Designing a small binder for termite heat shock protein beta-11

An isoleucine in a loop of heat shock protein beta-11, from termites (Termitoidae), sits at the heart of the site considered here, with aromatic and charged residues around it. The binder is a helical miniprotein of 72 residues. All structures and outcomes below are computed, and none has been tested by experiment.

The target sequence, which may be one domain of the protein: MGEVEELALESRGCVVSYSSSSCGSYDECSKIIDGQRNTYWCTTGLYPQVFILTFPNPVIISSVKIRSYFVRLISLEKSSAESPQRFEYVCETELDVTDHCHQVESLHEAKFIARHLRFTIKSGYDHICAVYRVEVHGVQNKSGGDEIRDDETDIPESVGLVTTPKRQAGRN

The starting binder: SLEEEIFEEIKGMSKEEFLEYVREKMEKGEPLDPDEYFSGDIVYYLKEKLGMSIEELNEAFKEIYEYVEENR

In silico complex, binder last:
Amino acid sequence: MGEVEELALESRGCVVSYSSSSCGSYDECSKIIDGQRNTYWCTTGLYPQVFILTFPNPVIISSVKIRSYFVRLISLEKSSAESPQRFEYVCETELDVTDHCHQVESLHEAKFIARHLRFTIKSGYDHICAVYRVEVHGVQNKSGGDEIRDDETDIPESVGLVTTPKRQAGRN
Amino acid sequence: SLEEEIFEEIKGMSKEEFLEYVREKMEKGEPLDPDEYFSGDIVYYLKEKLGMSIEELNEAFKEIYEYVEENR
């Protein structure tokens, strides 16, 4: 039996497996999961902006929280596939605007199983948003199938569509 | 690349010098590309090395974006 713990940490094997604001020289998006309160990833470019967290094994998630700035509409999707694909909708949240302080909000507080979480920032209160931290609390799934029910291991074929942010062409 | 050229021009600048540099380009009517000035590597430099706040980054972005839209 595992205890509820924070799972979205590099020290626990979580990685950022994709980010829409890629930085070839720097690993900026991993600052979301480095365990520091004041490091952050900035979005670059047009909305939507996307990042994917990938756990080393499927986990039982009980809550997802974000610390950010200027984020407005953010959606969460999940996947239990071996690679970060075939995502399913979980929730969508409009965060409150803040004035010179971080947004600290719960995105989701019900249990589900996932190996990958896709976050899509669909809009913001300004052109560039910051994400300081994503906290994911849950139970690790140990080899041996301890607490896992088989409700998340089937992959719905209808989610095979790749949901990528479409680059919005500028006005010409 | 344009990103590498921008890096070469801005390295060694203070935050205030960078902002003036951008404004001078706009005053001269030079073409600017917000995708090049706000690439991940450039944003990292402005944020971490020049100490620009998220508010300052957004202000600079808006100035460039509005300039580009006005000069379409």

At the start, the binder's F38, I54, N58 and F61 gather around that isoleucine, the target's I128. Nearby, the binder's K47, E48 and K62 form salt bridges with the target's E28, K31 and D126, respectively. Each variant is made from the parent, the best design so far, and compared with it. Substitutions are always in the binder.

What happens with F61->Y and K62->R, neighbours in the binder's fourth helix? The variant ranks higher and becomes the parent. F61 lay against the target's H127 and I128, while the tyrosine rests on H127 alone. The arginine keeps the salt bridge that the lysine made with the target's D126. Both substitutions preserve the basic chemistry, aromatic and positive, but the contacts do not explain the gain or show which is responsible.

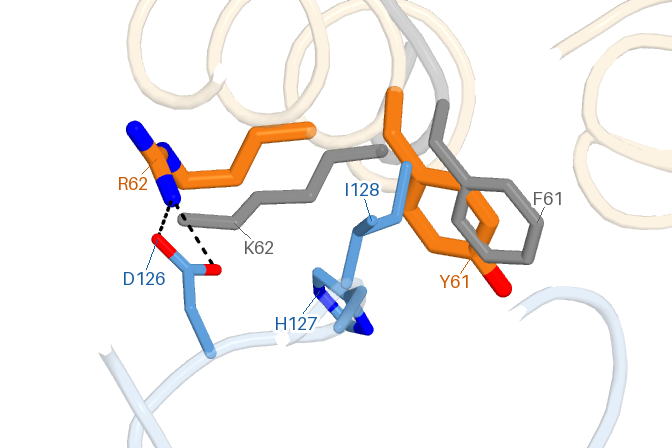
F61->Y and K62->R beside the target's D126, H127 and I128, with old side chains gray, new ones orange and target residues blue. Only one of the repeated predictions is pictured each time, with dashes for its possible hydrogen bonds; the text goes by what most predictions agree on, which may be fewer bonds.

How does D41->R, a charge reversal in the third helix, fare? It ranks about the same, and the parent stays. The aspartate only grazed the target's C23, G24 and S25, and the arginine only grazes C23 and Y26. Although the binder's D35 and Y61 pick up contacts elsewhere, this position seems too loosely engaged for its charge to matter much.

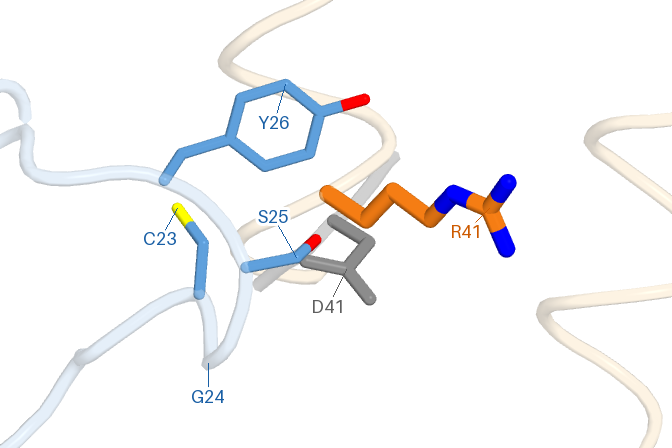
D41->R near the target's C23, G24, S25 and Y26.

What about F38->L, in a loop, together with N58->D in the fourth helix? This pair comes out far behind in the prediction and is dropped. F38 rested on the target's I128, whereas leucine merely brushes T44. N58 made hydrogen bonds to the backbone of the target's H127 and I128. Aspartate loses these, bonds to Y69 instead and places a negative charge beside D126. Asparagine can donate hydrogen bonds and a charged aspartate cannot, which may matter here, though either substitution could account for the fall.

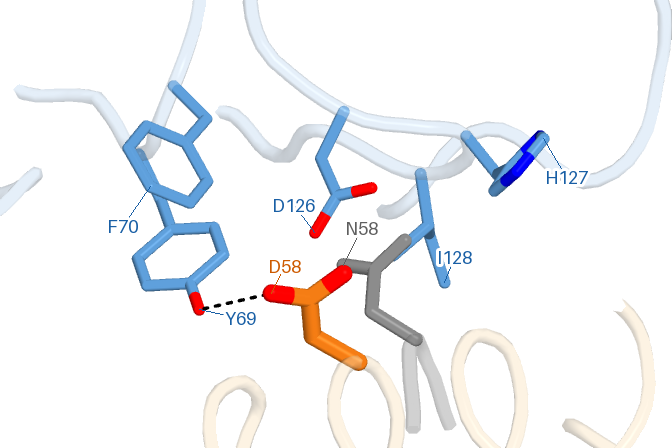
N58->D with the target's Y69, F70, D126, H127 and I128.

What does adding a methyl group through G40->A do in the third helix? It is expected to help, and this variant becomes the parent. Glycine made only glancing contact with the target's S22 and T44, but alanine settles against S21 and C23. The methyl probably fills a small space, and alanine also favors a helix more than glycine does. Elsewhere, the binder's D33 and P34 gain contacts with the target's R167.

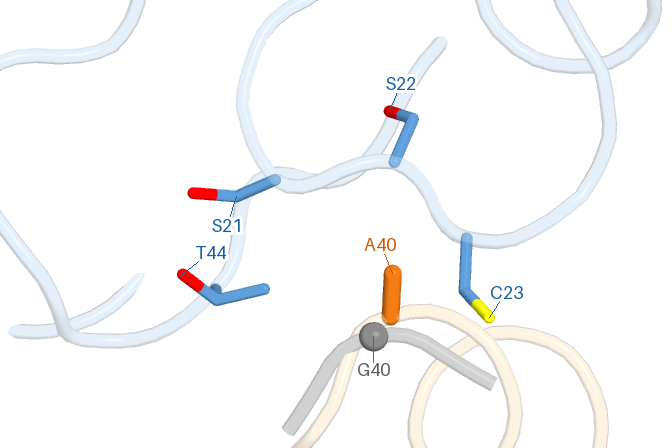
G40->A beside the target's S21, S22, C23 and T44.

Does L32->K, in a binder loop, make a difference? The ranking is essentially unchanged, so the substitution is not kept. Neither side chain has a lasting contact with the target, which may explain the tolerance. The binder's D33 and D35 lose their salt bridges to the target's R167 without evident cost.

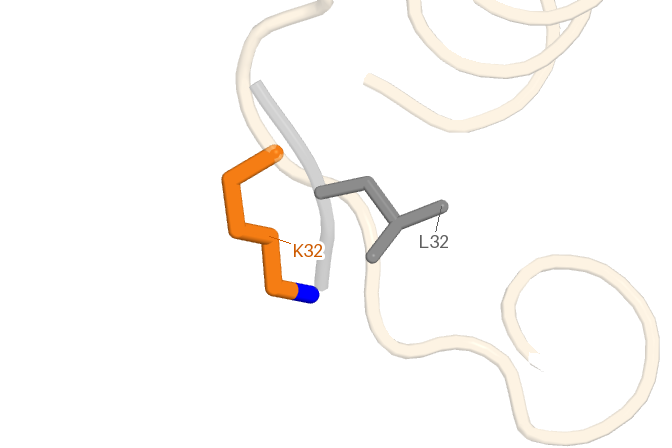
L32->K, with no target residue close enough to be drawn.

Where do V43->I in the third helix and Y65->I in the fourth leave the design? They put it ahead in the prediction, and both carry forward. V43 touched the target's C42, and the slightly larger isoleucine reaches T44 as well. Y65 lay against the target's H127, R167 and G170, with a hydrogen bond to the G170 backbone, while I65 keeps only R167. The binder's Y61 now meets R167 too. A closer hydrophobic fit at position 43 is a plausible reason, but neither substitution is tried alone.

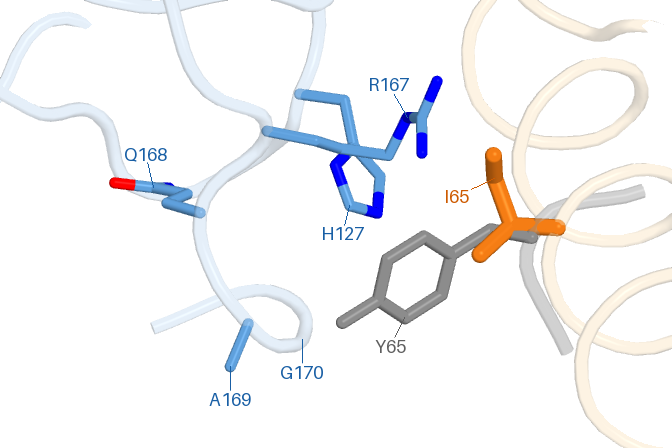
Y65->I with the target's H127, R167, Q168, A169 and G170.

What follows from D35->N, which removes a charge from a binder loop? The variant ranks far lower and is set aside. D35 formed a salt bridge with the target's R167, and the neutral asparagine finds no stable partner. The binder's Y61 and I65 lose R167 as well, suggesting that the aspartate holds this arginine where they can reach it. That role may depend on the parent, since the bridge vanished harmlessly with L32->K.

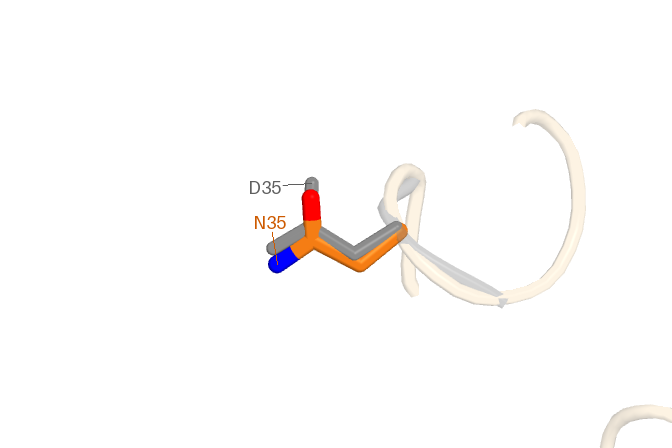
D35->N, with the old binder laid onto the new pose and no target residue near enough to draw.

How does the design respond to E48->K in the third helix combined with N58->D? It falls far behind, and the parent stands. The prediction cannot place this variant reliably, so only the old contacts offer clues. E48 paired with the target's K31 while lying near E28, and lysine would replace that pairing with repulsion. Aspartate at position 58 would again put at risk the backbone hydrogen bonds to the target's H127 and I128.

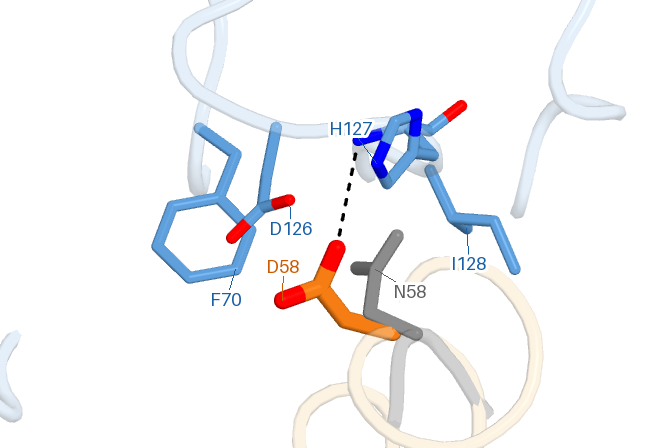
N58->D with the target's F70, D126, H127 and I128.

What is the effect of Y44->R in the third helix with I54->V in the fourth? Together they are expected to hurt badly, and neither is retained. No dependable binding arrangement emerges. In the parent, Y44 lies across the target's C23, Y26 and E28, and I54 nestles among Y69, F70, I128 and A130. Arginine gives up an aromatic ring and valine shortens a well-surrounded hydrophobic side chain, so either could loosen the fit.

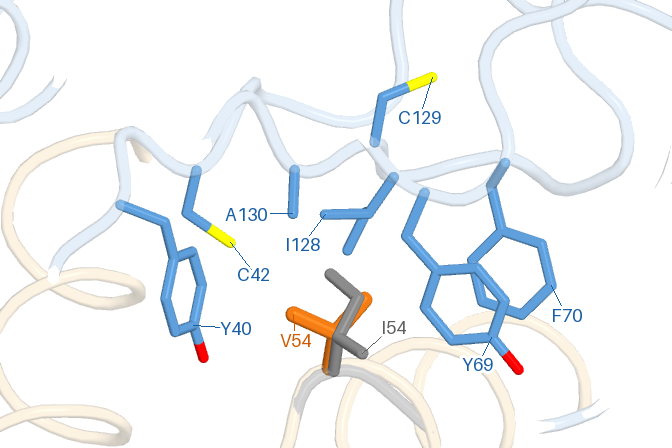
I54->V, laid onto the parent's pose, among the target's Y40, C42, Y69, F70, I128, C129 and A130.

And if D41->S is paired with Y61->W? The result ranks much lower, leaving the parent in place. In this parent, D41 touches the target's C23 and hydrogen bonds to the G24 backbone, while serine only skims C23. Y61 contacts the target's G45, H127, I128 and R167, with a hydrogen bond to R167, but tryptophan keeps just H127. The bridge from the binder's D35 to R167 also goes. Because position 41 tolerated arginine earlier, the bulkier ring without a hydroxyl is the likelier cause, though this is not isolated.

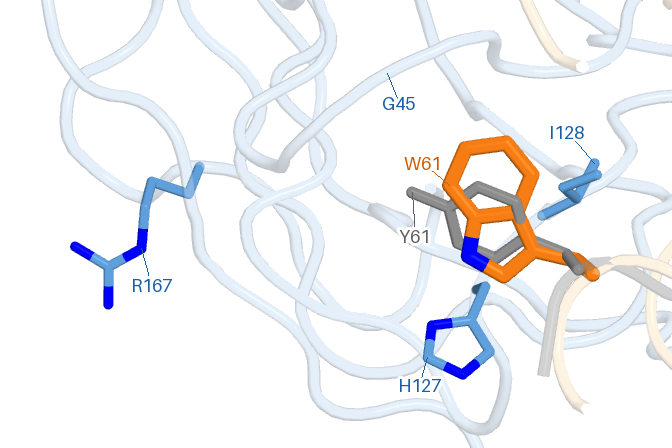
Y61->W with the target's G45, H127, I128 and R167.

What comes of Y44->W alongside R62->M? The variant comes out far behind and is discarded, with its position on the target left uncertain. Methionine cannot reproduce the salt bridge from R62 to the target's D126. Tryptophan stays aromatic but may not fit where Y44 met the target's C23, Y26 and E28.

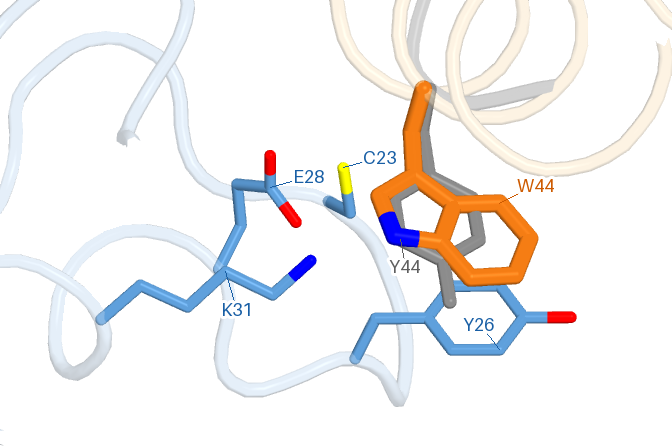
Y44->W, laid onto the parent's pose, beside the target's C23, Y26, E28 and K31.

How do E48->D and, in the fourth helix, L57->Y compare with the parent? They rank far below it and are not adopted. Here too the modelled placement is unreliable. Aspartate keeps the charge of E48 but may be too short to reach the target's K31. L57 only lightly touched the target's C42 and I128, yet light contact need not mean there is room for a tyrosine.

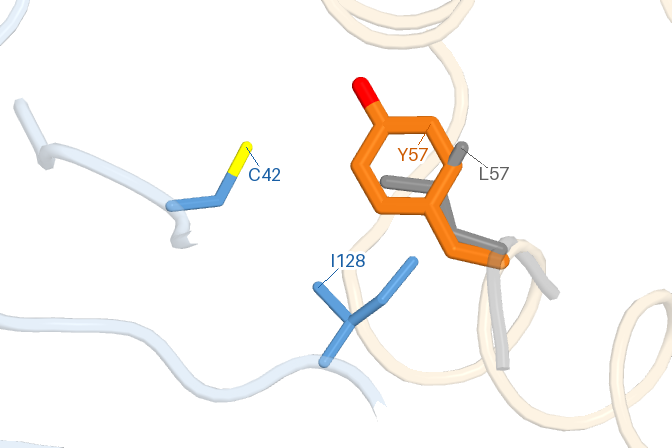
L57->Y near the target's C42 and I128.

What happens when F38->Y accompanies R62->T? The design drops a long way in the ranking, so the parent remains. F38 sat against the target's I128, while tyrosine makes only faint contact with I128 and T44. R62 bridged to the target's D126 and leaned on H127 and R171, but the short, neutral threonine scarcely reaches D126 and H127. The binder's D35 also loses R167. Both the added hydroxyl and the missing charge could contribute.

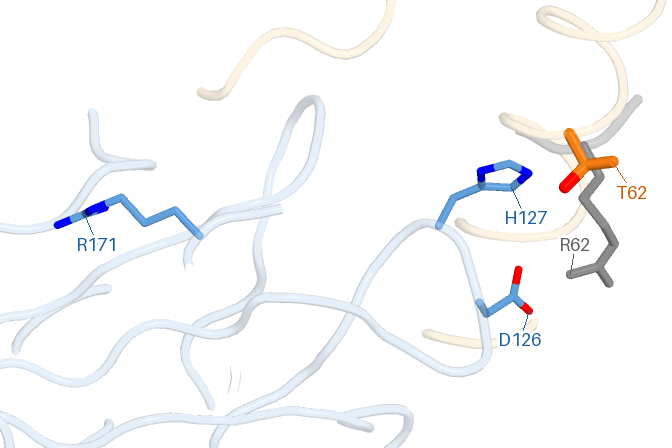
R62->T with the target's D126, H127 and R171.

Do E48->R and L57->F change the picture? This variant ranks far lower and is passed over. Phenylalanine makes firmer contact with the target's C42 than leucine did, but arginine loses the E48 bridge to K31 and finds no replacement. The binder's D35 and Y61 also part from the target's R167. A better local contact can evidently coexist with a poorer overall prediction.

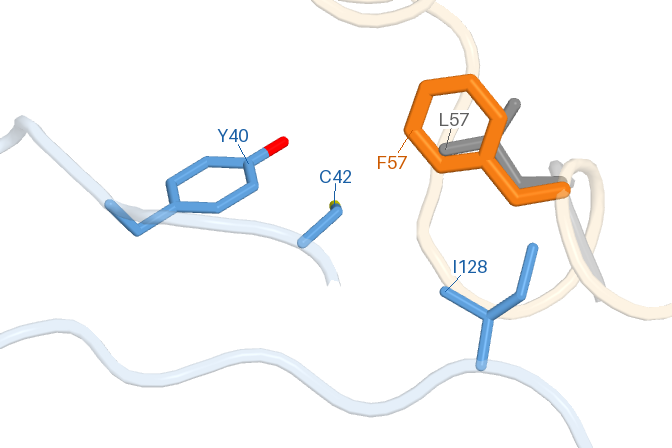
L57->F beside the target's Y40, C42 and I128.

What of P34->Y, in a loop, with A40->E? The prediction puts the pair far behind, and the parent is kept. The variant has no trustworthy placement. P34 rested on the target's R167, and losing its rigid ring could alter the loop that carries the binder's D35. Glutamate may also be too large and polar for the space alanine occupied by the target's S21 and C23.

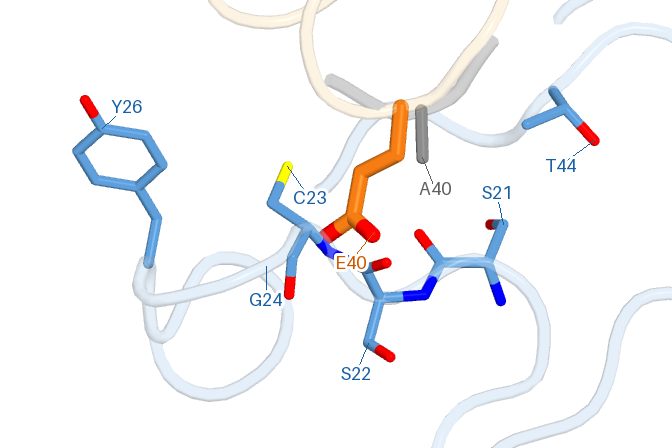
A40->E, laid onto the parent's pose, with the target's S21, S22, C23, G24, Y26 and T44.

How does L57->W fare in combination with R62->N? It ranks much lower, and both substitutions are left behind. With no convincing arrangement to inspect, the explanation is tentative. Tryptophan may crowd the space near the target's C42 and I128, and asparagine gives up the charge that paired R62 with the target's D126.

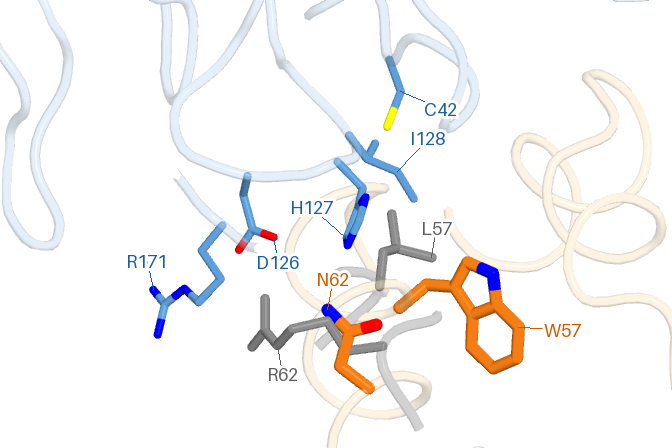
L57->W and R62->N, laid onto the parent's pose, with the target's C42, D126, H127, I128 and R171.

The best design overall carries G40->A, V43->I, F61->Y, K62->R and Y65->I. It ranks far higher than the start, and its interface is predicted with confidence.

Its sequence: SLEEEIFEEIKGMSKEEFLEYVREKMEKGEPLDPDEYFSADIIYYLKEKLGMSIEELNEAYREIIEYVEENR

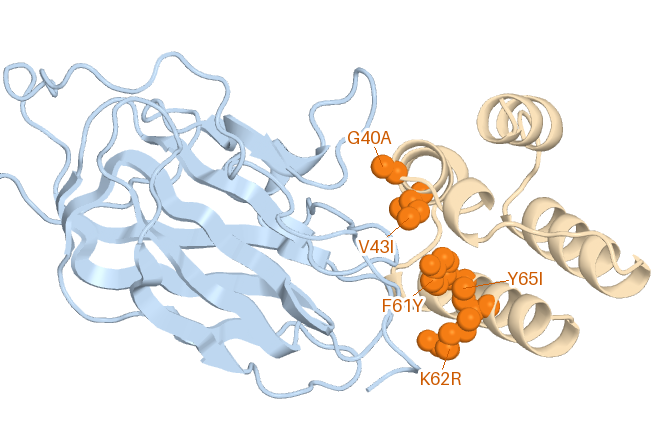
The final complex, with the target pale blue, the binder pale orange and side chains that differ from the start as orange spheres.

The predictions favor a binder that surrounds the target's I128 with phenylalanine at position 38, isoleucine at 54 and tyrosine at 61, while asparagine at 58 hydrogen bonds to the neighbouring target backbone. Along the third helix, they favor a small alanine at 40, isoleucine at 43 and tyrosine at 44. The preferred charges complement the target: the binder's D35 faces R167, K47 faces E28, E48 faces K31 and R62 faces D126. The binder's P34, Y61 and I65 also gather around R167.

The predictions argue against neutralizing binder positions 35 or 62, making 58 acidic, shortening or reversing the acid at 48, and putting aromatic rings at 57 or tryptophan at 44 or 61. Of these warnings, only the one for position 35 rests on a lone substitution, so the others are less certain. Positions 32 and 41 each tolerated a positive charge and appear more forgiving.